# Edits to a Minibinder for a MogA/MoaB Family Molybdenum Cofactor Biosynthesis Protein

The target is a MogA/MoaB family molybdenum cofactor biosynthesis protein from an Actinomycetota bacterium; the sequence shown may be one domain of it.

Target sequence: MKRAVIITASNRAFNGVYEDRSGQILLQGLIELGYDINEVKILPDDQTMISEAIELSIKDEIDLIVTTGGTGVSPFDVTPEATAPLVEKTMPGILEALRAYSRDKVATTDLSRGVAGVTKKSLIINLPGSPGGAKDGLVIIERLASHIHDQLAGHDHSPSN

Starting binder sequence: SLEATRARRRRGLRYFERRLAELLRALGDKAGNRSSWSPAAREMYDEYREIIAAQREWLEANQ

The two are predicted to dock like this:
């Protein structure tokens, strides 16, 4: 059973002002996809705290690390900057697929600055903070994640390089 | 539990109070003149103040 961690980056969810709907959608959806997960970590929009949470999850050999929130252009949006230094192999096609999937429903999906890629055995994906972005993220994860987990395990590895 | 929730909210309140103080320090002698602030600084200030006010209200009501 693959293990997952969800990190919500939101000042307002962190202080309890807003309910973390996106985090709960991701929690339910990842459980349905067969991941071992029991909580959502809620953090403020703090680059250091977000980076440390991702790094700890990589060290704990978590297979899927999903963030939600902090991917726009406001002064609080720092999740891509918190994530990018920790990604060893960038996989831009993951979020290109997400944007293509979402674009006809949500024109602003192209404003998201999220990153996705892999480090050690961990797949890391930044998702938008909206409930729709979380739902669309689950569709992309359902389509792609098992293939990526297999490659990281060396199951079907082909060193064509 | 309510006790755990109160503890978490007090830590959050202290975090945002520190971030507001840091913002005001960075603004320096302009801190008292909102019209001189960048739009980004105004947005940050307003969000920190809103969160702080909401947390103080909740903590007062849930002693």
């Amino acid at each position: 059973m693959k293990r997952a961690v969800i990190i919500t980056a939101s000042n307002r969810a962190f202080n309890g002002v807003y309910e973390d709907r996106s985090g709960q959608i991701l929690l339910q959806g990842l459980i349905e996809l067969g991941y071992d997960i029991n909580e959502v970590k809620i953090l403020p929009d703090d680059q250091t705290m977000i980076s440390e949470a991702i790094e700890l999850s990589i060290k704990d050999e978590i297979d899927l690390i999903v963030t939600t929130g902090g991917t726009g252009v406001s002064p609080f949006d720092v999740t891509p900057e918190a994530t990018a230094p920790l990604v060893e192999k960038t996989m831009p096609g993951i979020l290109e697929a997400l944007r293509a999937y979402s674009r006809d429903k949500v024109a602003t999906t192209d404003l998201s600055r999220g990153v996705a890629g892999v480090t050690k055995k961990s797949l890391i994906i930044n998702l938008p903070g909206s409930p729709g972005g979380a739902k669309d993220g689950l569709v992309i994860i359902e389509r792609l994640a098992s293939h990526i987990h297999d490659q990281l395990a060396g199951h079907d590895h082909s060193p064509s390089n | 539990s309510l006790e755990a929730t109160r503890a978490r909210r007090r830590r959050g309140l202290r975090y945002f109070e520190r971030r507001l103080a840091e913002l005001l320090r960075a603004l320096g002698d302009k801190a008292g003149n909102r019209s001189s602030w960048s739009p980004a600084a105004r947005e940050m200030y307003d969000e920190y103040r809103e969160i702080i006010a909401a947390q103080r209200e909740w903590l007062e009501a849930n002693q």

The structures and the binding outcomes below were all computed from models, and none has been tested in the laboratory.

## Q55K

The first reference was the starting design. Q55 sat on the binder's second helix, where its side chain hydrogen-bonded to the backbone of target N15 and packed against that residue. The edit replaced this neutral, polar side chain with a longer, positively charged lysine.

The Q55K variant's affinity was predicted to sink below that of the reference, so Q55 stayed. The model did not settle on a reliable placement for the variant, so no new contacts can be read from it. A likely reason is that lysine's charge suited the spot beside N15 less well than a neutral side chain.

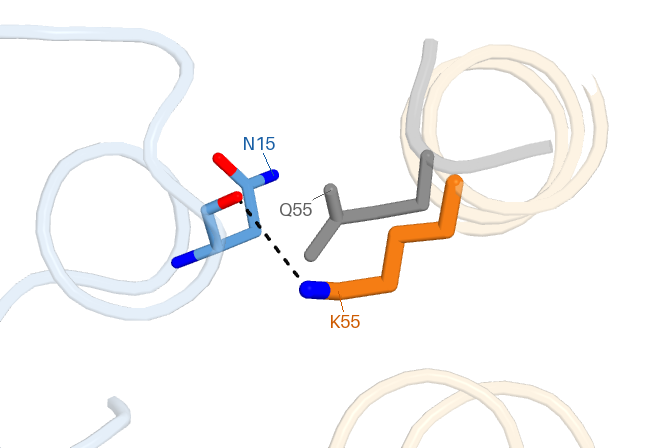
Close-up of Q55K, with the old side chain in gray, the new one in orange and target residue N15 in blue. Here and below, any dashes link polar atoms that lie close in one sampled model; some don't hold up in repeat predictions, and the text doesn't count them.

## A40L

A40, also on the second helix, packed against P75 in a target loop. Leucine kept the side chain nonpolar but made it much bulkier.

Binding after A40L was predicted to be far worse than that of the reference, and the edit was dropped. The variant's pose was too uncertain to show where leucine would go. Size is the probable problem: alanine already met P75, and the larger side chain may not have fitted.

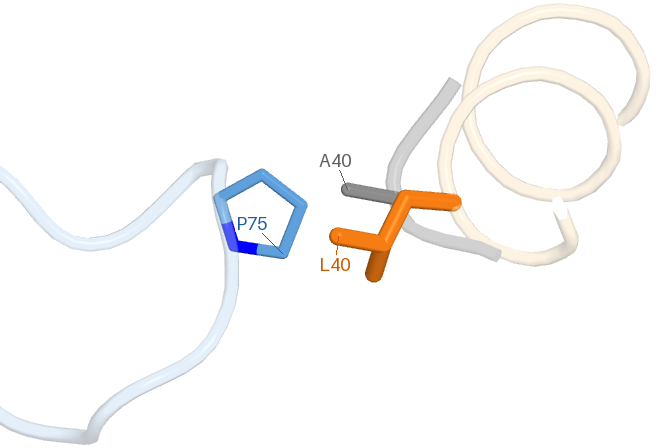
Close-up of A40L with target residue P75.

## A40S

The same alanine, still packed on target P75, was next exchanged for serine. This side chain is close to alanine in size but carries a polar hydroxyl.

Under A40S, the interface was predicted to become neither stronger nor weaker. With no gain to carry forward, the reference kept A40. Serine packed on P75 just as alanine had, which suggests that small size mattered more here than the absence of a polar group.

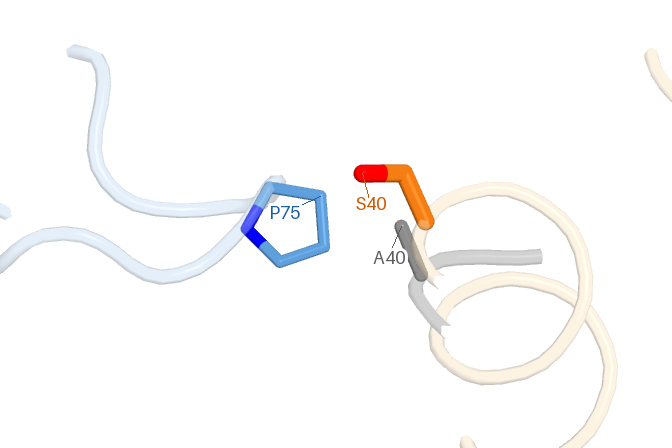
Close-up of A40S with target residue P75.

## E47L

E47 lay near the middle of the second helix and had several roles. It formed a salt bridge with target R12, hydrogen-bonded to N11, and packed on R12 and F76. It also sat near D45, a target residue of like charge. Leucine is similar in size but has neither charge nor hydrogen-bonding groups on its side chain.

Engagement of the target by the E47L variant was predicted to wane severely, and E47 was retained. No dependable pose emerged for the variant. The loss is plausibly one of charge, since leucine cannot form a salt bridge with R12.

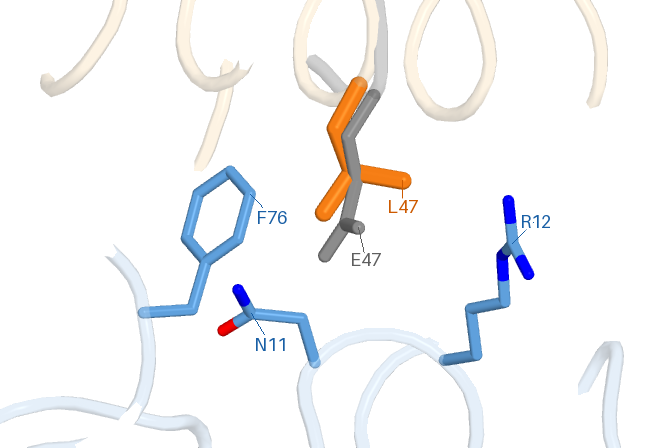
Close-up of E47L with target residues N11, R12 and F76.

## I51E

One helical turn further on, I51 packed its nonpolar side chain against target N11 and N15, both on a target helix. The edit put a negatively charged glutamate there.

Think of I51E as a steep predicted downgrade to binding; the reference did not change. The modeled placement was again unreliable, so the fate of the N11 and N15 contacts is unknown. The likely cost was giving up a nonpolar packing surface for a charged group.

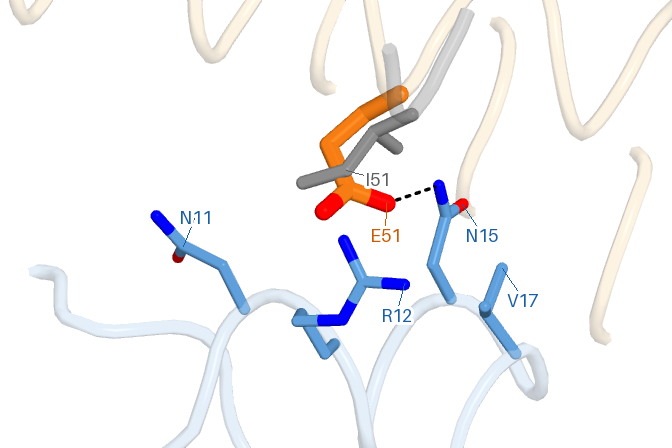
Close-up of I51E with target residues N11, R12, N15 and V17.

## I51M

The same isoleucine, packed on target N11 and N15, was then replaced by methionine. Methionine is also nonpolar, but its side chain is longer and more flexible.

The I51M variant's affinity was predicted to rise far above that of the reference. The edit was carried forward, and the reference now contained M51. The new side chain packed on R12, N15 and V17, while the binder's own backbone at this position hydrogen-bonded to N15. The packing on N11 was no longer seen. Methionine's longer reach probably helped it cover this wider group of target residues while staying nonpolar.

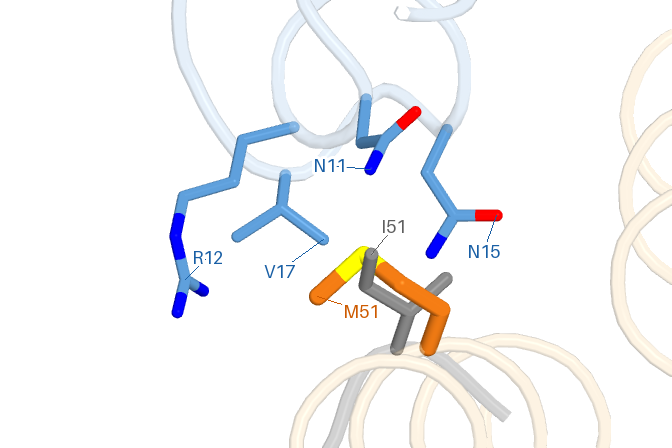
Close-up of I51M with target residues N11, R12, N15 and V17.

## A54G

A54, on the second helix, made only marginal contact with target N15 and V17. Glycine removed its methyl group, leaving no side chain beyond a hydrogen.

Binding after A54G was predicted to be worse than that of the reference, so A54 remained. G54 had no lasting contact with the target, and the neighboring M51 no longer packed on V17. Glycine generally makes a helix more flexible, which may have disturbed M51, though the small direct contact lost says little by itself.

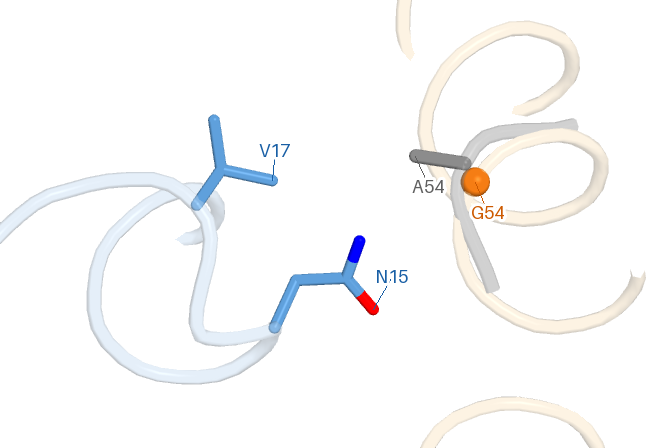
Close-up of A54G with target residues N15 and V17.

## R19I

R19, on the binder's first helix, formed a salt bridge with target D46, which lies in a loop. Isoleucine replaced the long, positively charged side chain with a shorter, nonpolar one.

Under R19I, the interface was predicted to become weaker, and the edit went no further. I19 made no stable contact with the target, and M51's packing on V17 also disappeared. The simplest explanation is the lost attraction between opposite charges at D46; the contacts do not explain why M51 was affected.

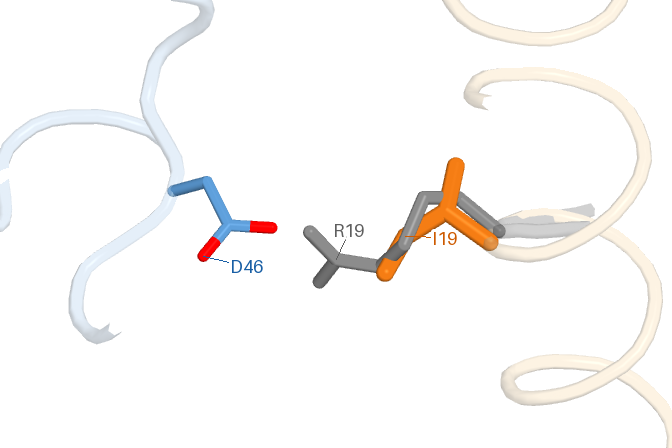
Close-up of R19I with target residue D46.

## E47K

In the current reference, E47 still formed its salt bridge with target R12, hydrogen-bonded to N11 and packed on F76. Lysine reversed the charge at this position from negative to positive.

Engagement of the target by the E47K variant was predicted to wane drastically, and E47 stayed in place. The model gave no trustworthy position for the altered binder. Since R12 is also positive, repulsion between like charges probably replaced the former attraction.

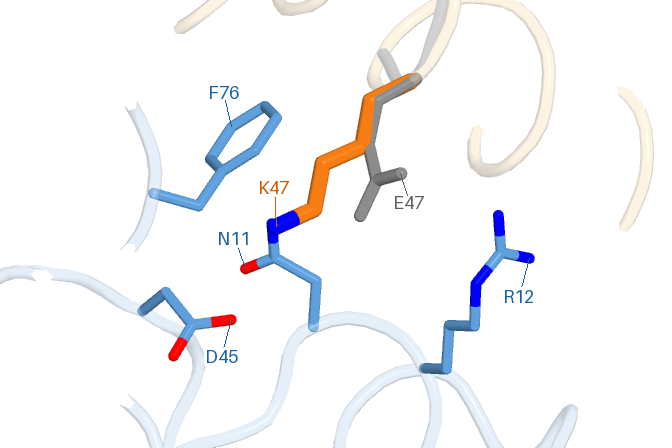
Close-up of E47K laid onto the earlier design's pose, with target residues N11, R12, D45 and F76.

## Y48A

Y48, beside E47 on the second helix, packed its aromatic ring against target F76 in a loop. Alanine cut that side chain down to a methyl group.

Think of Y48A as a large predicted downgrade to binding, one that left the reference as it was. A48 had no steady contact with the target. The binder's E43 gained packing on F76, but this evidently did not make up for the change. The loss of the broad aromatic surface facing F76 is the likely cause.

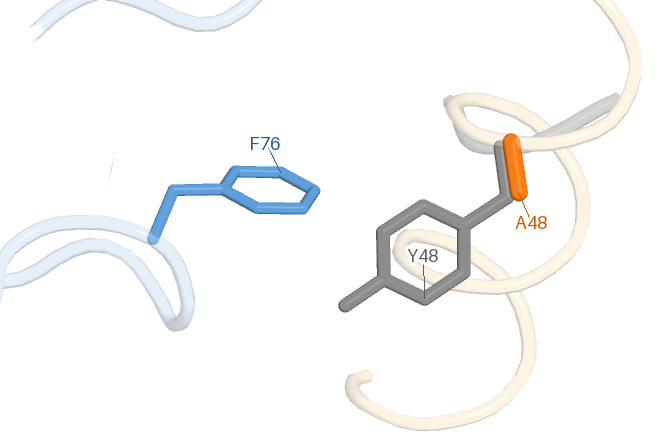
Close-up of Y48A with target residue F76.

## M44W

M44, on the same helix, packed on target P75 and F76. Tryptophan offered a larger, rigid aromatic side chain in place of the flexible methionine.

The M44W variant's affinity was predicted to fall below that of the reference, and M44 was kept. W44 still packed on both P75 and F76, but M51 lost its packing on V17. Tryptophan's bulk may have been harder to accommodate, although the contacts at position 44 itself do not account for the result.

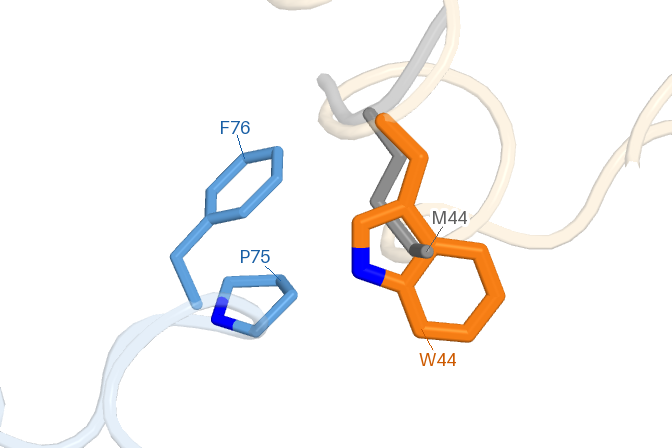
Close-up of M44W with target residues P75 and F76.

## Y15P

Y15, on the first helix, packed on target F14, P44, D46 and M49 and hydrogen-bonded to D46. Proline has no aromatic ring or hydroxyl, and it fits poorly within a helix.

Binding after Y15P was predicted to be far worse than that of the reference, so Y15 was retained. No pose could be assigned with confidence. Proline's tendency to disrupt helices, together with the loss of the tyrosine side chain, offers a plausible reason.

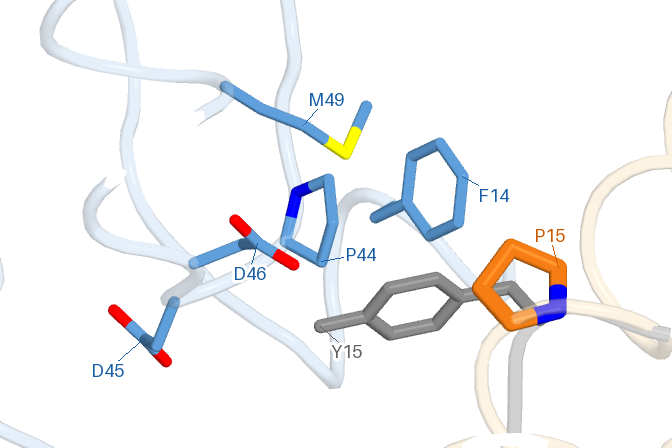
Close-up of Y15P laid onto the earlier design's pose, with target residues F14, P44, D45, D46 and M49.

## Y48E

Y48, whose ring packed on target F76, was changed once more, this time to glutamate. The edit exchanged an aromatic side chain for a negatively charged one.

Under Y48E, the interface was predicted to become weaker, and the reference stayed unchanged. E48 made no steady contact with the target, and the salt bridge between the binder's E47 and target R12 was lost as well. As with alanine, the missing aromatic surface against F76 probably mattered.

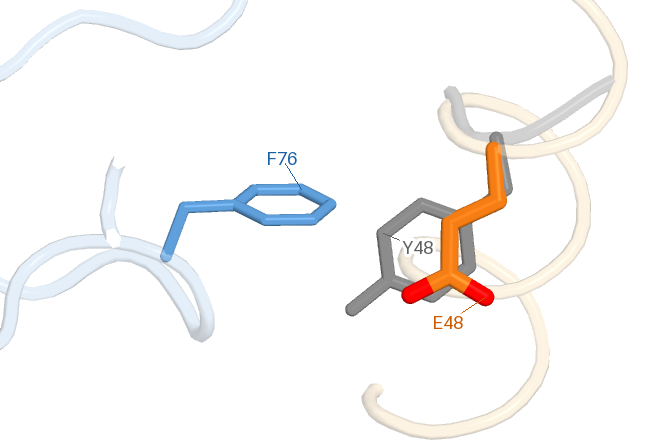
Close-up of Y48E with target residue F76.

## F16M

F16, on the first helix, packed its ring against target N11, F14 and N15. Methionine remained nonpolar but replaced the flat aromatic ring with a flexible chain.

Engagement of the target by the F16M variant was predicted to wane greatly, and F16 was kept. The variant's placement was not resolved reliably enough to compare contacts. The likely lesson is that a nonpolar side chain was not sufficient here without the aromatic ring.

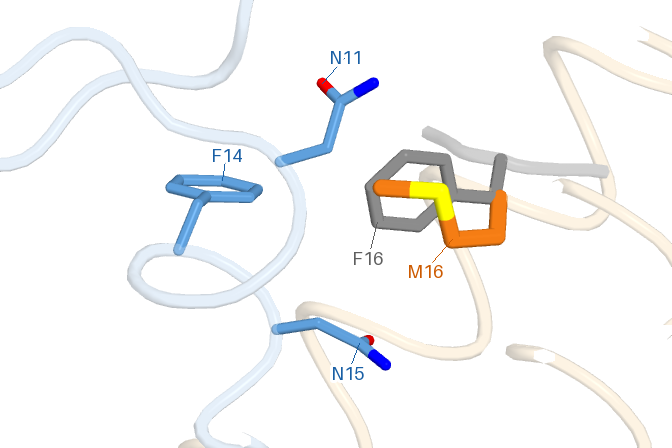
Close-up of F16M with target residues N11, F14 and N15.

## R9S

R9, near the start of the first helix, made slight contact with target N15 and with G16 in the adjoining loop. Serine is much shorter and has no charge.

Think of R9S as a predicted downgrade to binding; the reference retained R9. S9 made no steady contact with the target. Arginine's longer side chain probably reached the N15 and G16 region in a way serine could not, but so slight a starting contact explains the result only in part.

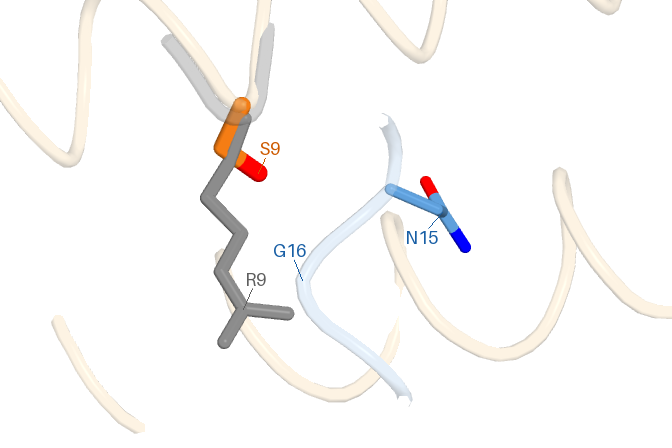
Close-up of R9S with target residues N15 and G16.

## G12A

G12, also on the first helix, lay close to target F14 and N15 but made little contact with them. Alanine added a single methyl group.

The G12A variant's affinity was predicted to rise above that of the reference. The edit was carried forward, so the reference now held both A12 and M51. A12 packed on F14, while the binder's Q55 lost its packing on N15. The small nonpolar group probably helped by adding surface against F14, and alanine also favors a helix more than glycine does.

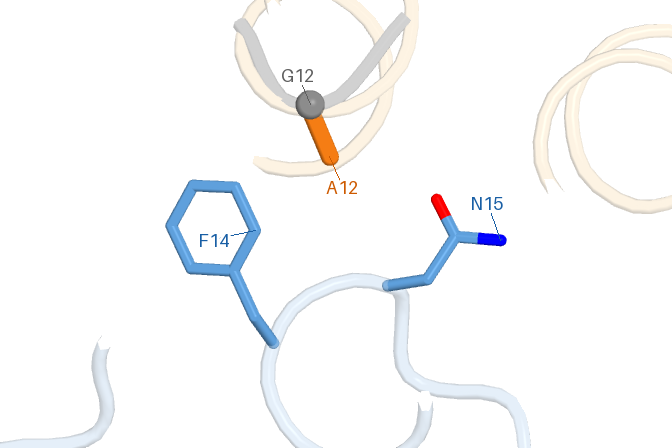
Close-up of G12A with target residues F14 and N15.

## Y15W

Y15 still packed on target F14, P44, D46 and M49, with a hydrogen bond to D46. Tryptophan kept an aromatic side chain there, but a larger one without tyrosine's hydroxyl.

Binding after Y15W was predicted to be far worse than that of the reference, and Y15 remained. W15 packed on the same target residues but lost the hydrogen bond to D46. Elsewhere, the binder's R9 gained packing on G16, while E47 lost its salt bridge with R12. Losing the polar link to D46 is a likely contributor, since the packing was preserved.

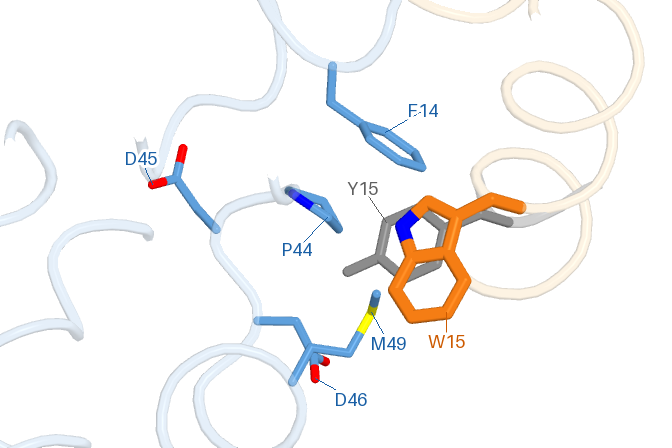
Close-up of Y15W with target residues F14, P44, D45, D46 and M49.

## Q55A

In the current reference, Q55 hydrogen-bonded to target N15, including its backbone. Alanine removed the polar group and left a small, neutral side chain.

Under Q55A, the interface was predicted to become stronger, and the edit was carried forward. A55 made only slight contact with N15. Meanwhile, the binder's R9 gained a hydrogen bond to the backbone of N15 and packing on G16. These new R9 contacts may have more than offset the hydrogen bonds lost at position 55.

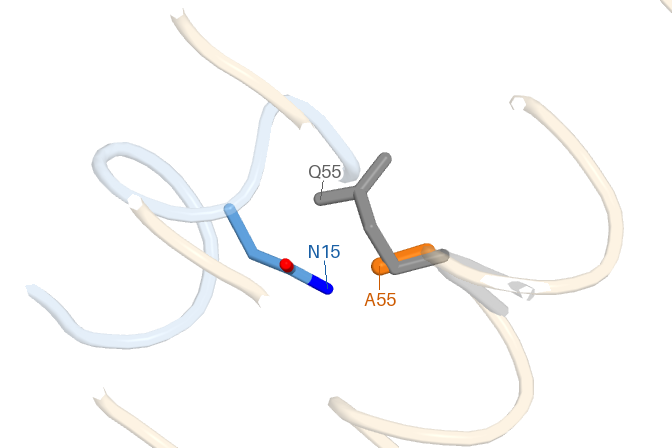
Close-up of Q55A with target residue N15.

## The final design

The overall best was the last reference, which combined I51M, G12A and Q55A. It was predicted to bind far better than the starting design, and its modeled interface was confident.

Final binder sequence: SLEATRARRRRALRYFERRLAELLRALGDKAGNRSSWSPAAREMYDEYREMIAAAREWLEANQ

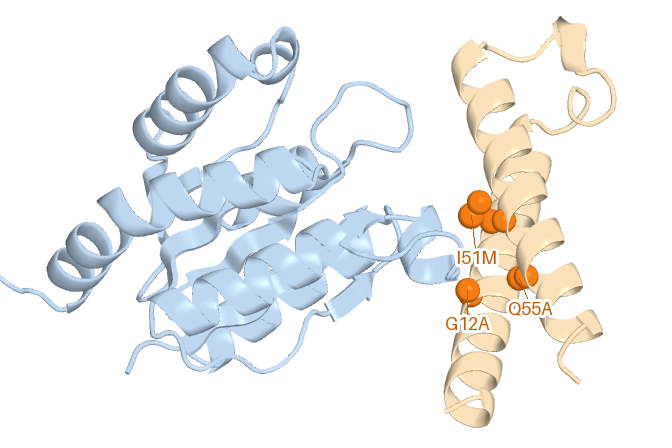
The whole final complex, with the target in pale blue, the binder in pale orange and the side chains that differ from the start as orange spheres.

## What this target wants from a binder

The predictions favor a two-helix surface that combines aromatic packing with well-placed charges. On the first helix, Y15 calls for an aromatic ring with a hydroxyl: tryptophan kept the packing but not the hydrogen bond to target D46, and proline also fared badly. F16 favors its aromatic ring against N11, F14 and N15, as methionine did not serve in its place. R19 favors a positive charge facing D46, and R9 a long, positively charged side chain near N15 and G16. At position 12, alanine was preferred to glycine.

On the second helix, E47 needs its negative charge opposite R12; neither a nonpolar nor a positive replacement was tolerated. Y48 needs an aromatic surface against F76. Position 51 favors a long, flexible nonpolar side chain and disfavors a negative charge. Near P75, position 40 should stay small, whether alanine or serine, and M44 was preferred to bulky tryptophan. A54 was preferred to glycine, though the contacts only partly show why.

Position 55 calls for more caution. Lysine was unfavorable in the starting design, while alanine helped after M51 and A12 were in place, so the two were not compared on the same background. A small, neutral side chain is the choice the predictions support, perhaps because it accompanies better contacts from R9. More broadly, they advise against bulk beside P75, lost or reversed charge opposite R12 and D46, and the loss of aromatic rings that face the target.